# Side-chain requirements of a minibinder against FabG

Target sequence: MIGNAGQANYAASKAGLIGFTKSVAREFASRGITVNALAPGFVETDMTAVLGEDLKAQLLKTIPLNSFGQADDIAQAALFLAGPGARYITGQVLAVDGGMVMS

Starting binder sequence: SRRRRVRIPLDAPVKVPSRSNVPGKPPVELSVEGDELVVDLDEDPPEGYVNIWVPKPPRKGKPPRIIFARIPANDLDAIEEILAKVLAQ

Computed backbone of the complex, before any changes:
């Protein structure tokens, strides 16, 4: 199990991102501007590839979907937020984290 | 078209987006020169929207995040204002 401090830091940093995103989105909304954020969880990268099996297993226990995300999972969410389908979405933070932090 | 250049100091590495959703030359060109983000703006943009993606890599106590702004291409001041706020965070 990873330490509670790591999960608490992630949750606190996400809360700060939510406040910032909503503030900027509200400030610019009258100009036809949307502002959103993407909060990736643990994603398979070169950096995660060097983690030992025990640490990976501990991290997976914190992820309800029981797998690391892939770079493509983040890319697809980013494409959606950048596209016309998201034109009425603003002030939102989308976690793409396999359910690791639900709020 | 006229171009305006704004320089914003960086305190962490930033990957710049390579595209906008406006055909032809993008209204906003982003590059990194040393420890500054250089924002090169088209003061006569075509109609449409510009998407700004600002990835923030992980730092001590801060997870990775990507901030997206979808901005009317003819609002060049908003592009600069939003980039300045996002990069200062």
């Amino acid at each position: 199990m990873i330490g509670n401090a790591g999960q608490a830091n992630y949750a606190a940093s996400k809360a700060g991102l939510i406040g910032f995103t909503k503030s900027v989105a509200r400030e610019f909304a009258s100009r036809g501007i949307t502002v959103n954020a993407l909060a990736p969880g643990f994603v398979e990268t070169d950096m995660t590839a060097v983690l030992g099996e025990d640490l990976k297993a501990q991290l997976l226990k914190t992820i309800p979907l029981n797998s690391f995300g892939q770079a493509d999972d983040i890319a697809q969410a980013a494409l959606f937020l950048a596209g016309p389908g998201a034109r009425y979405i603003t002030g939102q933070v989308l976690a793409v984290d396999g359910g690791m932090v639900m709020s | 078209s006229r171009r305006r250049r704004v320089r914003i100091p960086l305190d962490a590495p930033v990957k710049v987006p390579s595209r906008s959703n406006v055909p032809g030359k993008p209204p906003v060109e982003l590059s990194v020169e040393g420890d500054e983000l250089v924002v090169d703006l088209d003061e006569d943009p075509p109609e449409g929207y510009v998407n700004i993606w600002v990835p923030k890599p992980p730092r001590k106590g801060k997870p990775p995040r990507i901030i997206f702004a979808r901005i009317p291409a003819n609002d060049l001041d908003a592009i600069e204002e939003i980039l300045a706020k996002v990069l200062a965070q």

The target was 3-oxoacyl-[acyl-carrier-protein] reductase FabG from a Verrucomicrobiales bacterium, possibly only one domain of it. The site centred on a target strand running from Thr34 to Leu38, with helices carrying Phe20 and Phe28 on one side and Ala78, Leu81 and Ala82 on the other. The 89-residue binder paired its edge strand with this strand through backbone hydrogen bonds and laid its helix across the two phenylalanines.

Every structure and outcome here came from computation, and none from an assay. Each mutant was built on the best design so far and compared with it, and edits always refer to the binder.

## The binder helix and edge strand

Ala78→Ile came out far behind in the prediction. This helix alanine had only grazed target Arg31 and Ile33, and the mutant could not be placed reliably. A larger, branched side chain may have crowded the junction of helix and target.

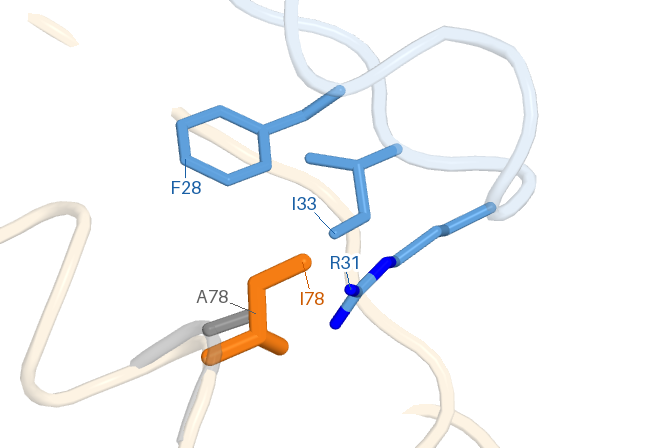
Binder Ala78→Ile beside target Phe28, Arg31 and Ile33, with the old side chain gray, the new one orange and target residues blue. Dashes in these pictures mark polar contacts in a single prediction; some don't hold up in repeat predictions, and the text doesn't count them.

Lys62→Asp, Arg65→Glu, Phe68→Tyr and Ile82→Glu together lowered predicted affinity sharply. Binder Arg65 had rested on target Leu17, Phe68 on target Leu38, Ala78 and Leu81, and Ile82 on target Phe28 and Ile33. Charge or polarity at these nonpolar contacts could have been costly, but no dependable complex emerged and no edit was isolated.

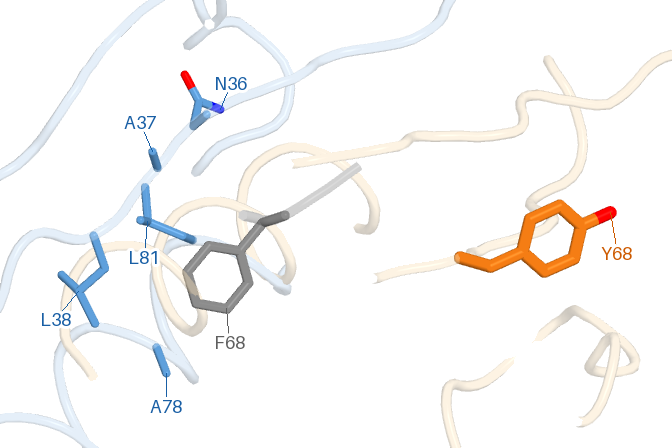
Phe68→Tyr, laid onto the earlier design's pose, with target Asn36, Leu38, Ala78 and Leu81.

Arg70→Lys, Asp77→Pro and Gln89→Arg were jointly predicted to impair binding, leaving the binder's position uncertain. Binder Arg70 had lain against target Arg87, and Gln89 against target Phe20. Asp77 had no lasting target contact, although proline there could have altered the helix.

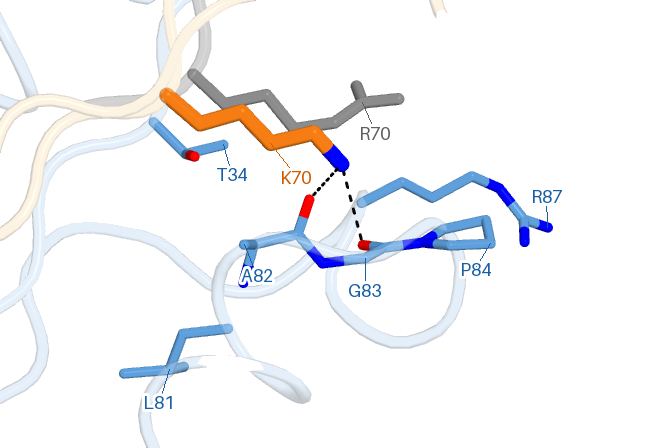
Arg70→Lys near target Thr34, Pro84 and Arg87.

With Ile71→Pro, Pro72→Val and Glu81→Ala, predicted affinity was much lower and the binding mode was unresolved. Binder Ile71 and Pro72 had covered target Ile33, while Glu81 had formed a salt bridge with target Arg31. Alanine could not keep that bridge, and moving the proline may also have distorted the strand's end.

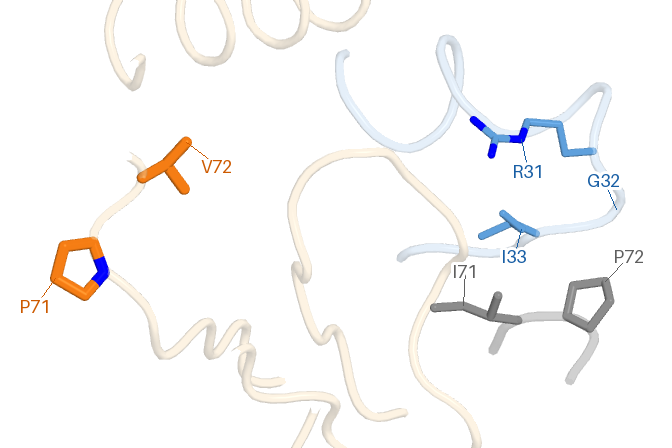
Pro72→Val and Ile71→Pro, laid onto the earlier design's pose, beside target Arg31, Gly32 and Ile33.

The mutant carrying Pro64→Asn, Ala69→Ser and Glu81→Asp fell far behind in the prediction, with no trustworthy placement. Binder Pro64 and Ala69 had made only marginal contact. Aspartate kept the charge at position 81 but may have been too short to reach both target Phe28 and Arg31.

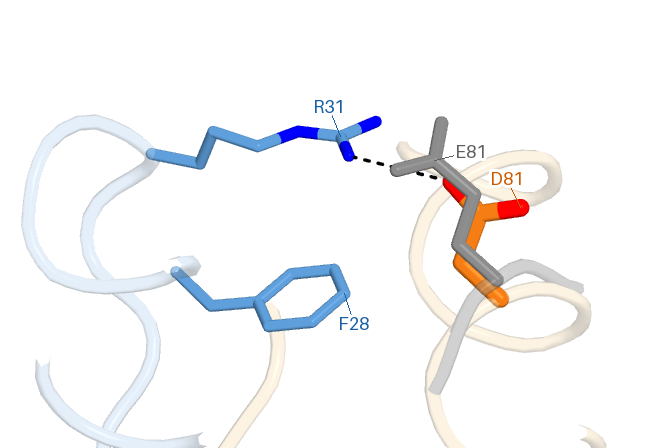
Glu81→Asp with target Phe28 and Arg31.

## The surface around target Phe28 and Phe20

Ile66→Val, Glu81→Tyr and Ile82→Glu were predicted to impair binding severely. Valine shortened a side chain that had met target Leu38, tyrosine removed the partner of target Arg31, and glutamate brought charge to target Phe28 and Ile33. Without a credible complex, these possible costs could not be separated.

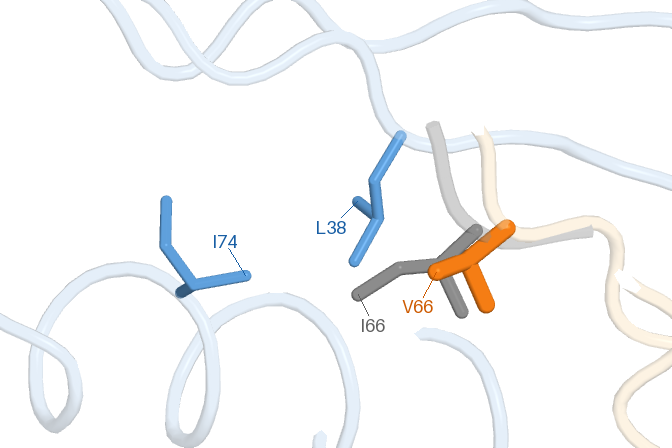
Ile66→Val beside target Leu38 and Ile74.

Ile82→Gln, made alone, greatly reduced predicted affinity. The isoleucine had nestled against target Phe28 and Ile33, whereas the mutant found no reliable position. Since glutamine is uncharged, polarity alone appeared sufficient to disrupt this hydrophobic patch.

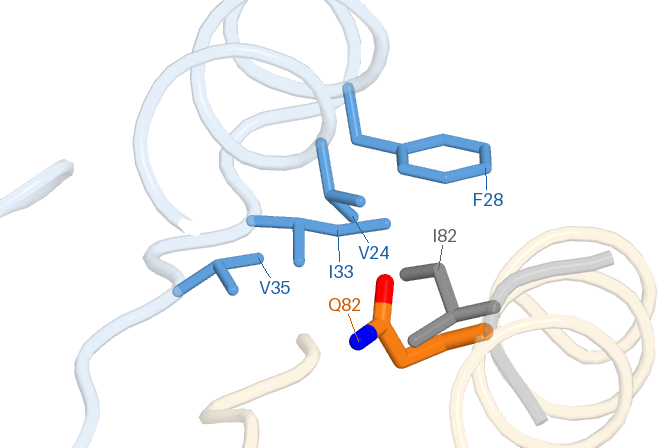
Ile82→Gln among target Val24, Phe28, Ile33 and Val35.

Pro64→Ile, Phe68→Tyr and Lys85→Met came out behind in the prediction, and the modelled arrangement was doubtful. Binder Lys85 had spanned target Phe20 and Phe28 and paired with target Glu27. Methionine could imitate its aliphatic stem but not its charge, while tyrosine added a hydroxyl near target Leu38 and Leu81.

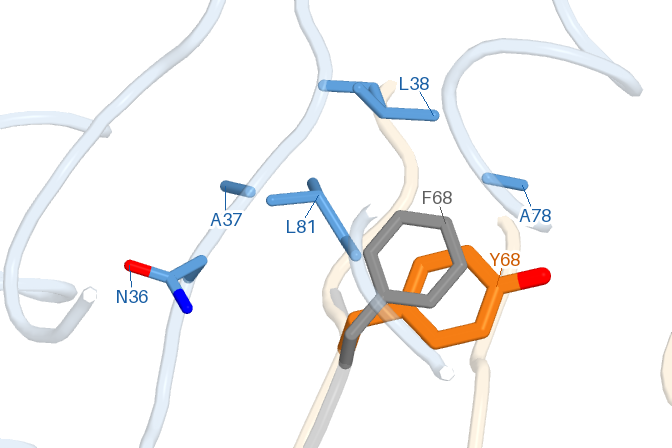
Phe68→Tyr with target Asn36, Leu38, Ala78 and Leu81.

For Ile67→Tyr, Ala78→Leu, Glu81→Asp and Lys85→Arg, predicted affinity was far lower, with no settled complex. The edits enlarged the residue facing target Phe20 and changed the geometry of the salt-bridge partners of target Arg31 and Glu27. Bulk at binder position 78 was again a suspect, though not isolated here.

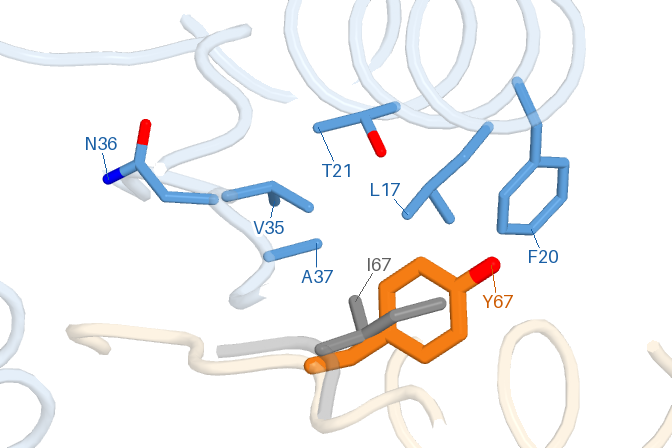
Ile67→Tyr near target Leu17, Phe20, Val35 and Ala37.

Val86→Ile was predicted to improve binding and was carried forward. Both side chains contacted target Phe20, and the extra carbon may have fitted the ring more closely. Binder Phe68 also gained contact with target Asn36 and Ala82, suggesting a small adjustment in how the binder sat.

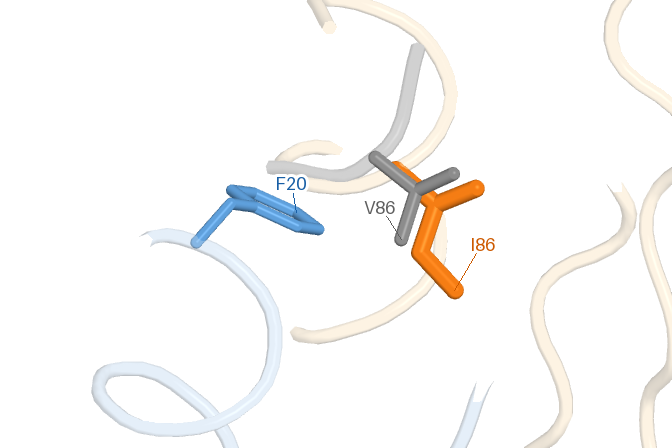
Val86→Ile beside target Phe20.

## The paired strands and their flanks

Adding Pro63→Lys, Ala69→Tyr, Arg70→Tyr and Ala88→Glu to the Ile86 design put the mutant far behind in the prediction. Binder Pro63 had touched target Tyr10 and Ser13, and the backbone of Arg70 had bonded to target Thr34. Adjacent tyrosines may have crowded the strand pairing, but the structure was too uncertain to tell.

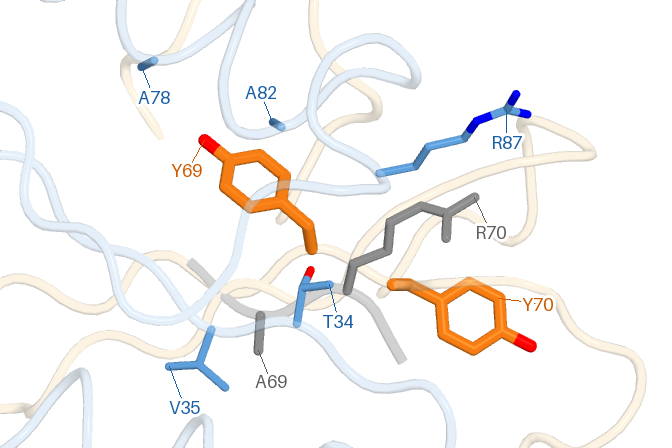
Arg70→Tyr and Ala69→Tyr, laid onto the earlier design's pose, near target Thr34, Val35 and Arg87.

On its own, Phe68→Tyr lowered predicted affinity. The backbone hydrogen bonding to target Asn36 survived, as did contact with target Leu38 and Ala78, but the residue no longer nestled against target Asn36, Leu81 or Ala82. The hydroxyl probably suited this largely nonpolar pocket poorly, and a new contact between binder Val22 and target Leu79 did not compensate.

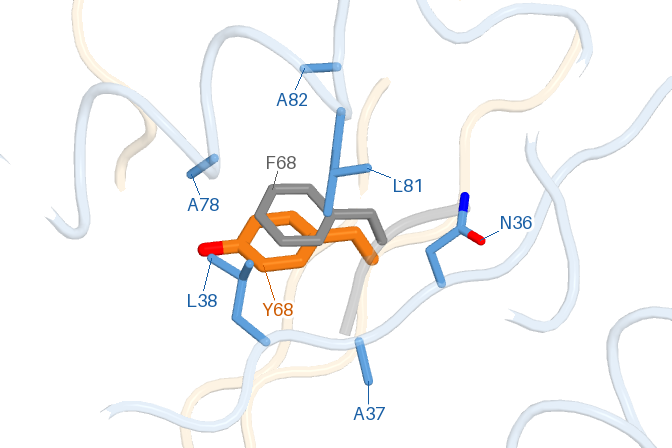
Phe68→Tyr with target Asn36, Leu38, Ala78, Leu81 and Ala82.

Arg65→Leu, Glu81→Ala and Ile82→Asp gave a large drop in predicted affinity and no convincing complex. Leucine was chemically reasonable beside target Leu17. The likelier costs were the lost partner for target Arg31 and the carboxylate facing target Phe28 and Ile33, where glutamine had already fared badly.

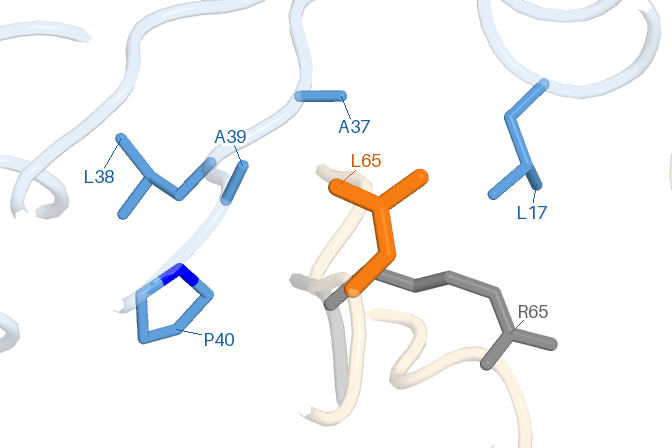
Arg65→Leu near target Leu17, Ala37 and Pro40.

The single edit Ala69→Pro was predicted to impair binding heavily. Alanine had merely brushed target Thr34 and Val35, but it lay between binder Phe68 and Arg70, both hydrogen-bonded to the target backbone. Proline lacks an amide hydrogen and restricts the backbone, so a distorted strand could explain why the mutant had no reliable placement.

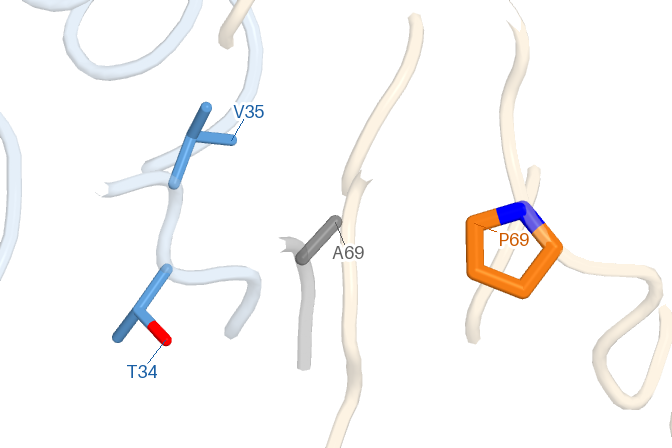
Ala69→Pro, laid onto the earlier design's pose, opposite target Thr34 and Val35.

Ala69→Tyr, Lys85→Leu and Gln89→Asp left the design behind in the prediction. Tyrosine reached target Val35, but leucine exchanged the Glu27 salt bridge and both phenylalanine contacts for target Val24, and aspartate let go of target Phe20. Binder Ile66 and Phe68 also lost contact with target Leu38 and Ala82, respectively. These losses apparently outweighed the new packing.

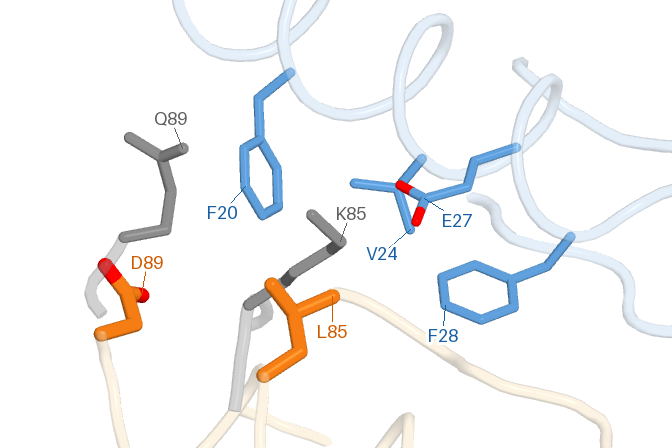
Lys85→Leu and Gln89→Asp with target Phe20, Val24, Glu27 and Phe28.

## The neighbouring strand and the hydrophobic contacts

Predicted affinity was lower with Tyr49→His. Both side chains, on the binder strand next to the edge strand, only skimmed target Gly32, so the contacts did not explain the result.

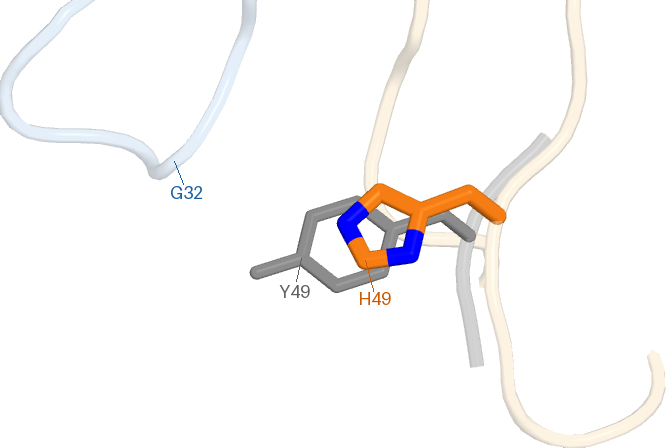
Tyr49→His beside target Gly32.

Lys25→Leu, Ile67→Val, Glu81→Gln and Ile82→Arg came out far behind in the prediction, without a dependable arrangement. Binder Lys25 had made no regular contact, and valine trimmed the side chain touching target Leu17 and Phe20. Glutamine neutralised the partner of target Arg31, while arginine again put charge against target Phe28 and Ile33.

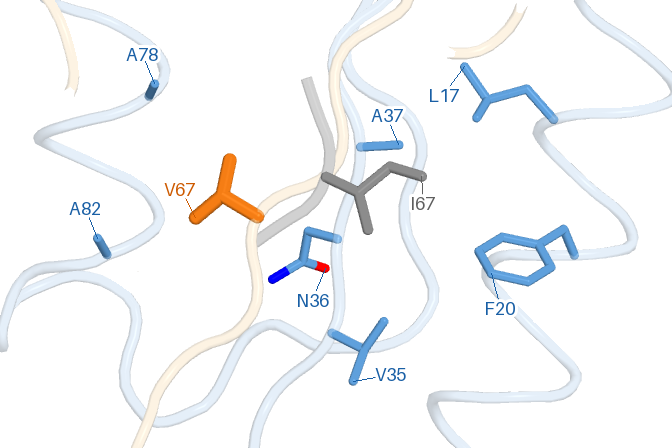
Ile67→Val near target Leu17, Phe20, Val35 and Ala37.

Asn51→Val, Arg65→Ala, Ala69→Leu and Ile82→Leu raised predicted affinity, and all four were kept. Valine replaced a hydrogen bond to the backbone of target Ala82 with nonpolar contact, and alanine still touched target Leu17. Leu69 reached target Val35, and Leu82 preserved contact with target Phe28 and Ile33. Better hydrophobic matching may have offset the loss of binder Ile67's contacts and of Phe68's packing against target Asn36, although no edit could be credited individually.

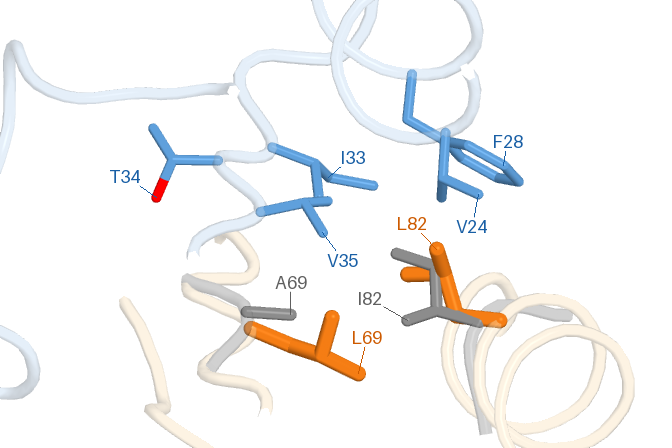
Ile82→Leu and Ala69→Leu with target Val24, Phe28, Ile33 and Val35.

Val6→Ile, Trp53→Leu and Pro55→Ile, added to that design, were predicted to improve binding greatly and were retained. Binder positions 6 and 55 made no persistent target contact before or after, and Leu53 only grazed target Ala82, whereas tryptophan had lain against target Ala78 and Ala82. Binder Phe68 gained contact with target Asn36 and Ala37, while Pro72 lost target Ile33. The contacts explained little of so large a gain, which may have reflected a more regular binder sheet or more room for Phe68.

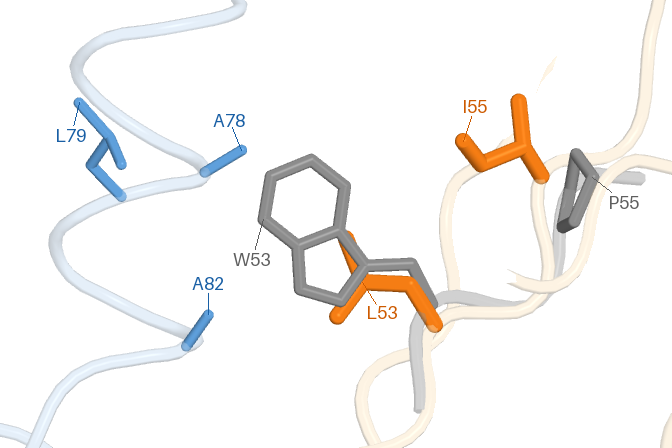
Trp53→Leu and Pro55→Ile near target Ala78, Leu79 and Ala82.

## What the target wants from a binder

The last mutant was the best overall, with a confidently modelled interface and much higher predicted affinity than the starting binder. It carried Val6→Ile, Asn51→Val, Trp53→Leu, Pro55→Ile, Arg65→Ala, Ala69→Leu, Ile82→Leu and Val86→Ile.

Final binder sequence: SRRRRIRIPLDAPVKVPSRSNVPGKPPVELSVEGDELVVDLDEDPPEGYVVILVIKPPRKGKPPAIIFLRIPANDLDAIEELLAKILAQ

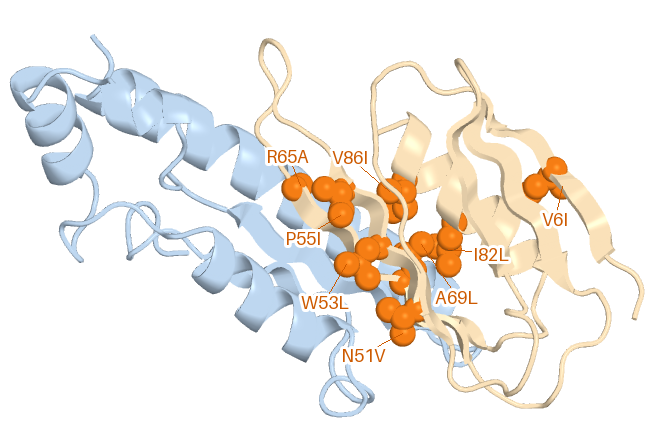
The final complex, with the target pale blue, the binder pale orange and side chains that differ from the start as orange spheres.

The predictions favoured an intact edge strand, with binder positions 66, 68 and 70 hydrogen-bonded to the backbone of target Leu38, Asn36 and Thr34. At position 68 they preferred phenylalanine to tyrosine in the pocket formed by target Leu38, Ala78, Leu81 and Ala82. Leucine at binder position 69, facing target Val35, and aliphatic residues at 51, 53 and 55 belonged to favourable combinations but were never tested separately.

On the binder helix, the predictions favoured leucine or isoleucine at 82 against target Phe28 and Ile33, isoleucine at 86 against target Phe20, and a small alanine at 78. Binder Glu81 and Lys85 appeared worth keeping as partners for target Arg31 and Glu27, although every mutant that changed them carried other edits too. The changes the predictions most clearly argued against were polarity or charge at 82, bulk at 78, proline at 69, a hydroxyl on the ring at 68, and histidine in place of Tyr49.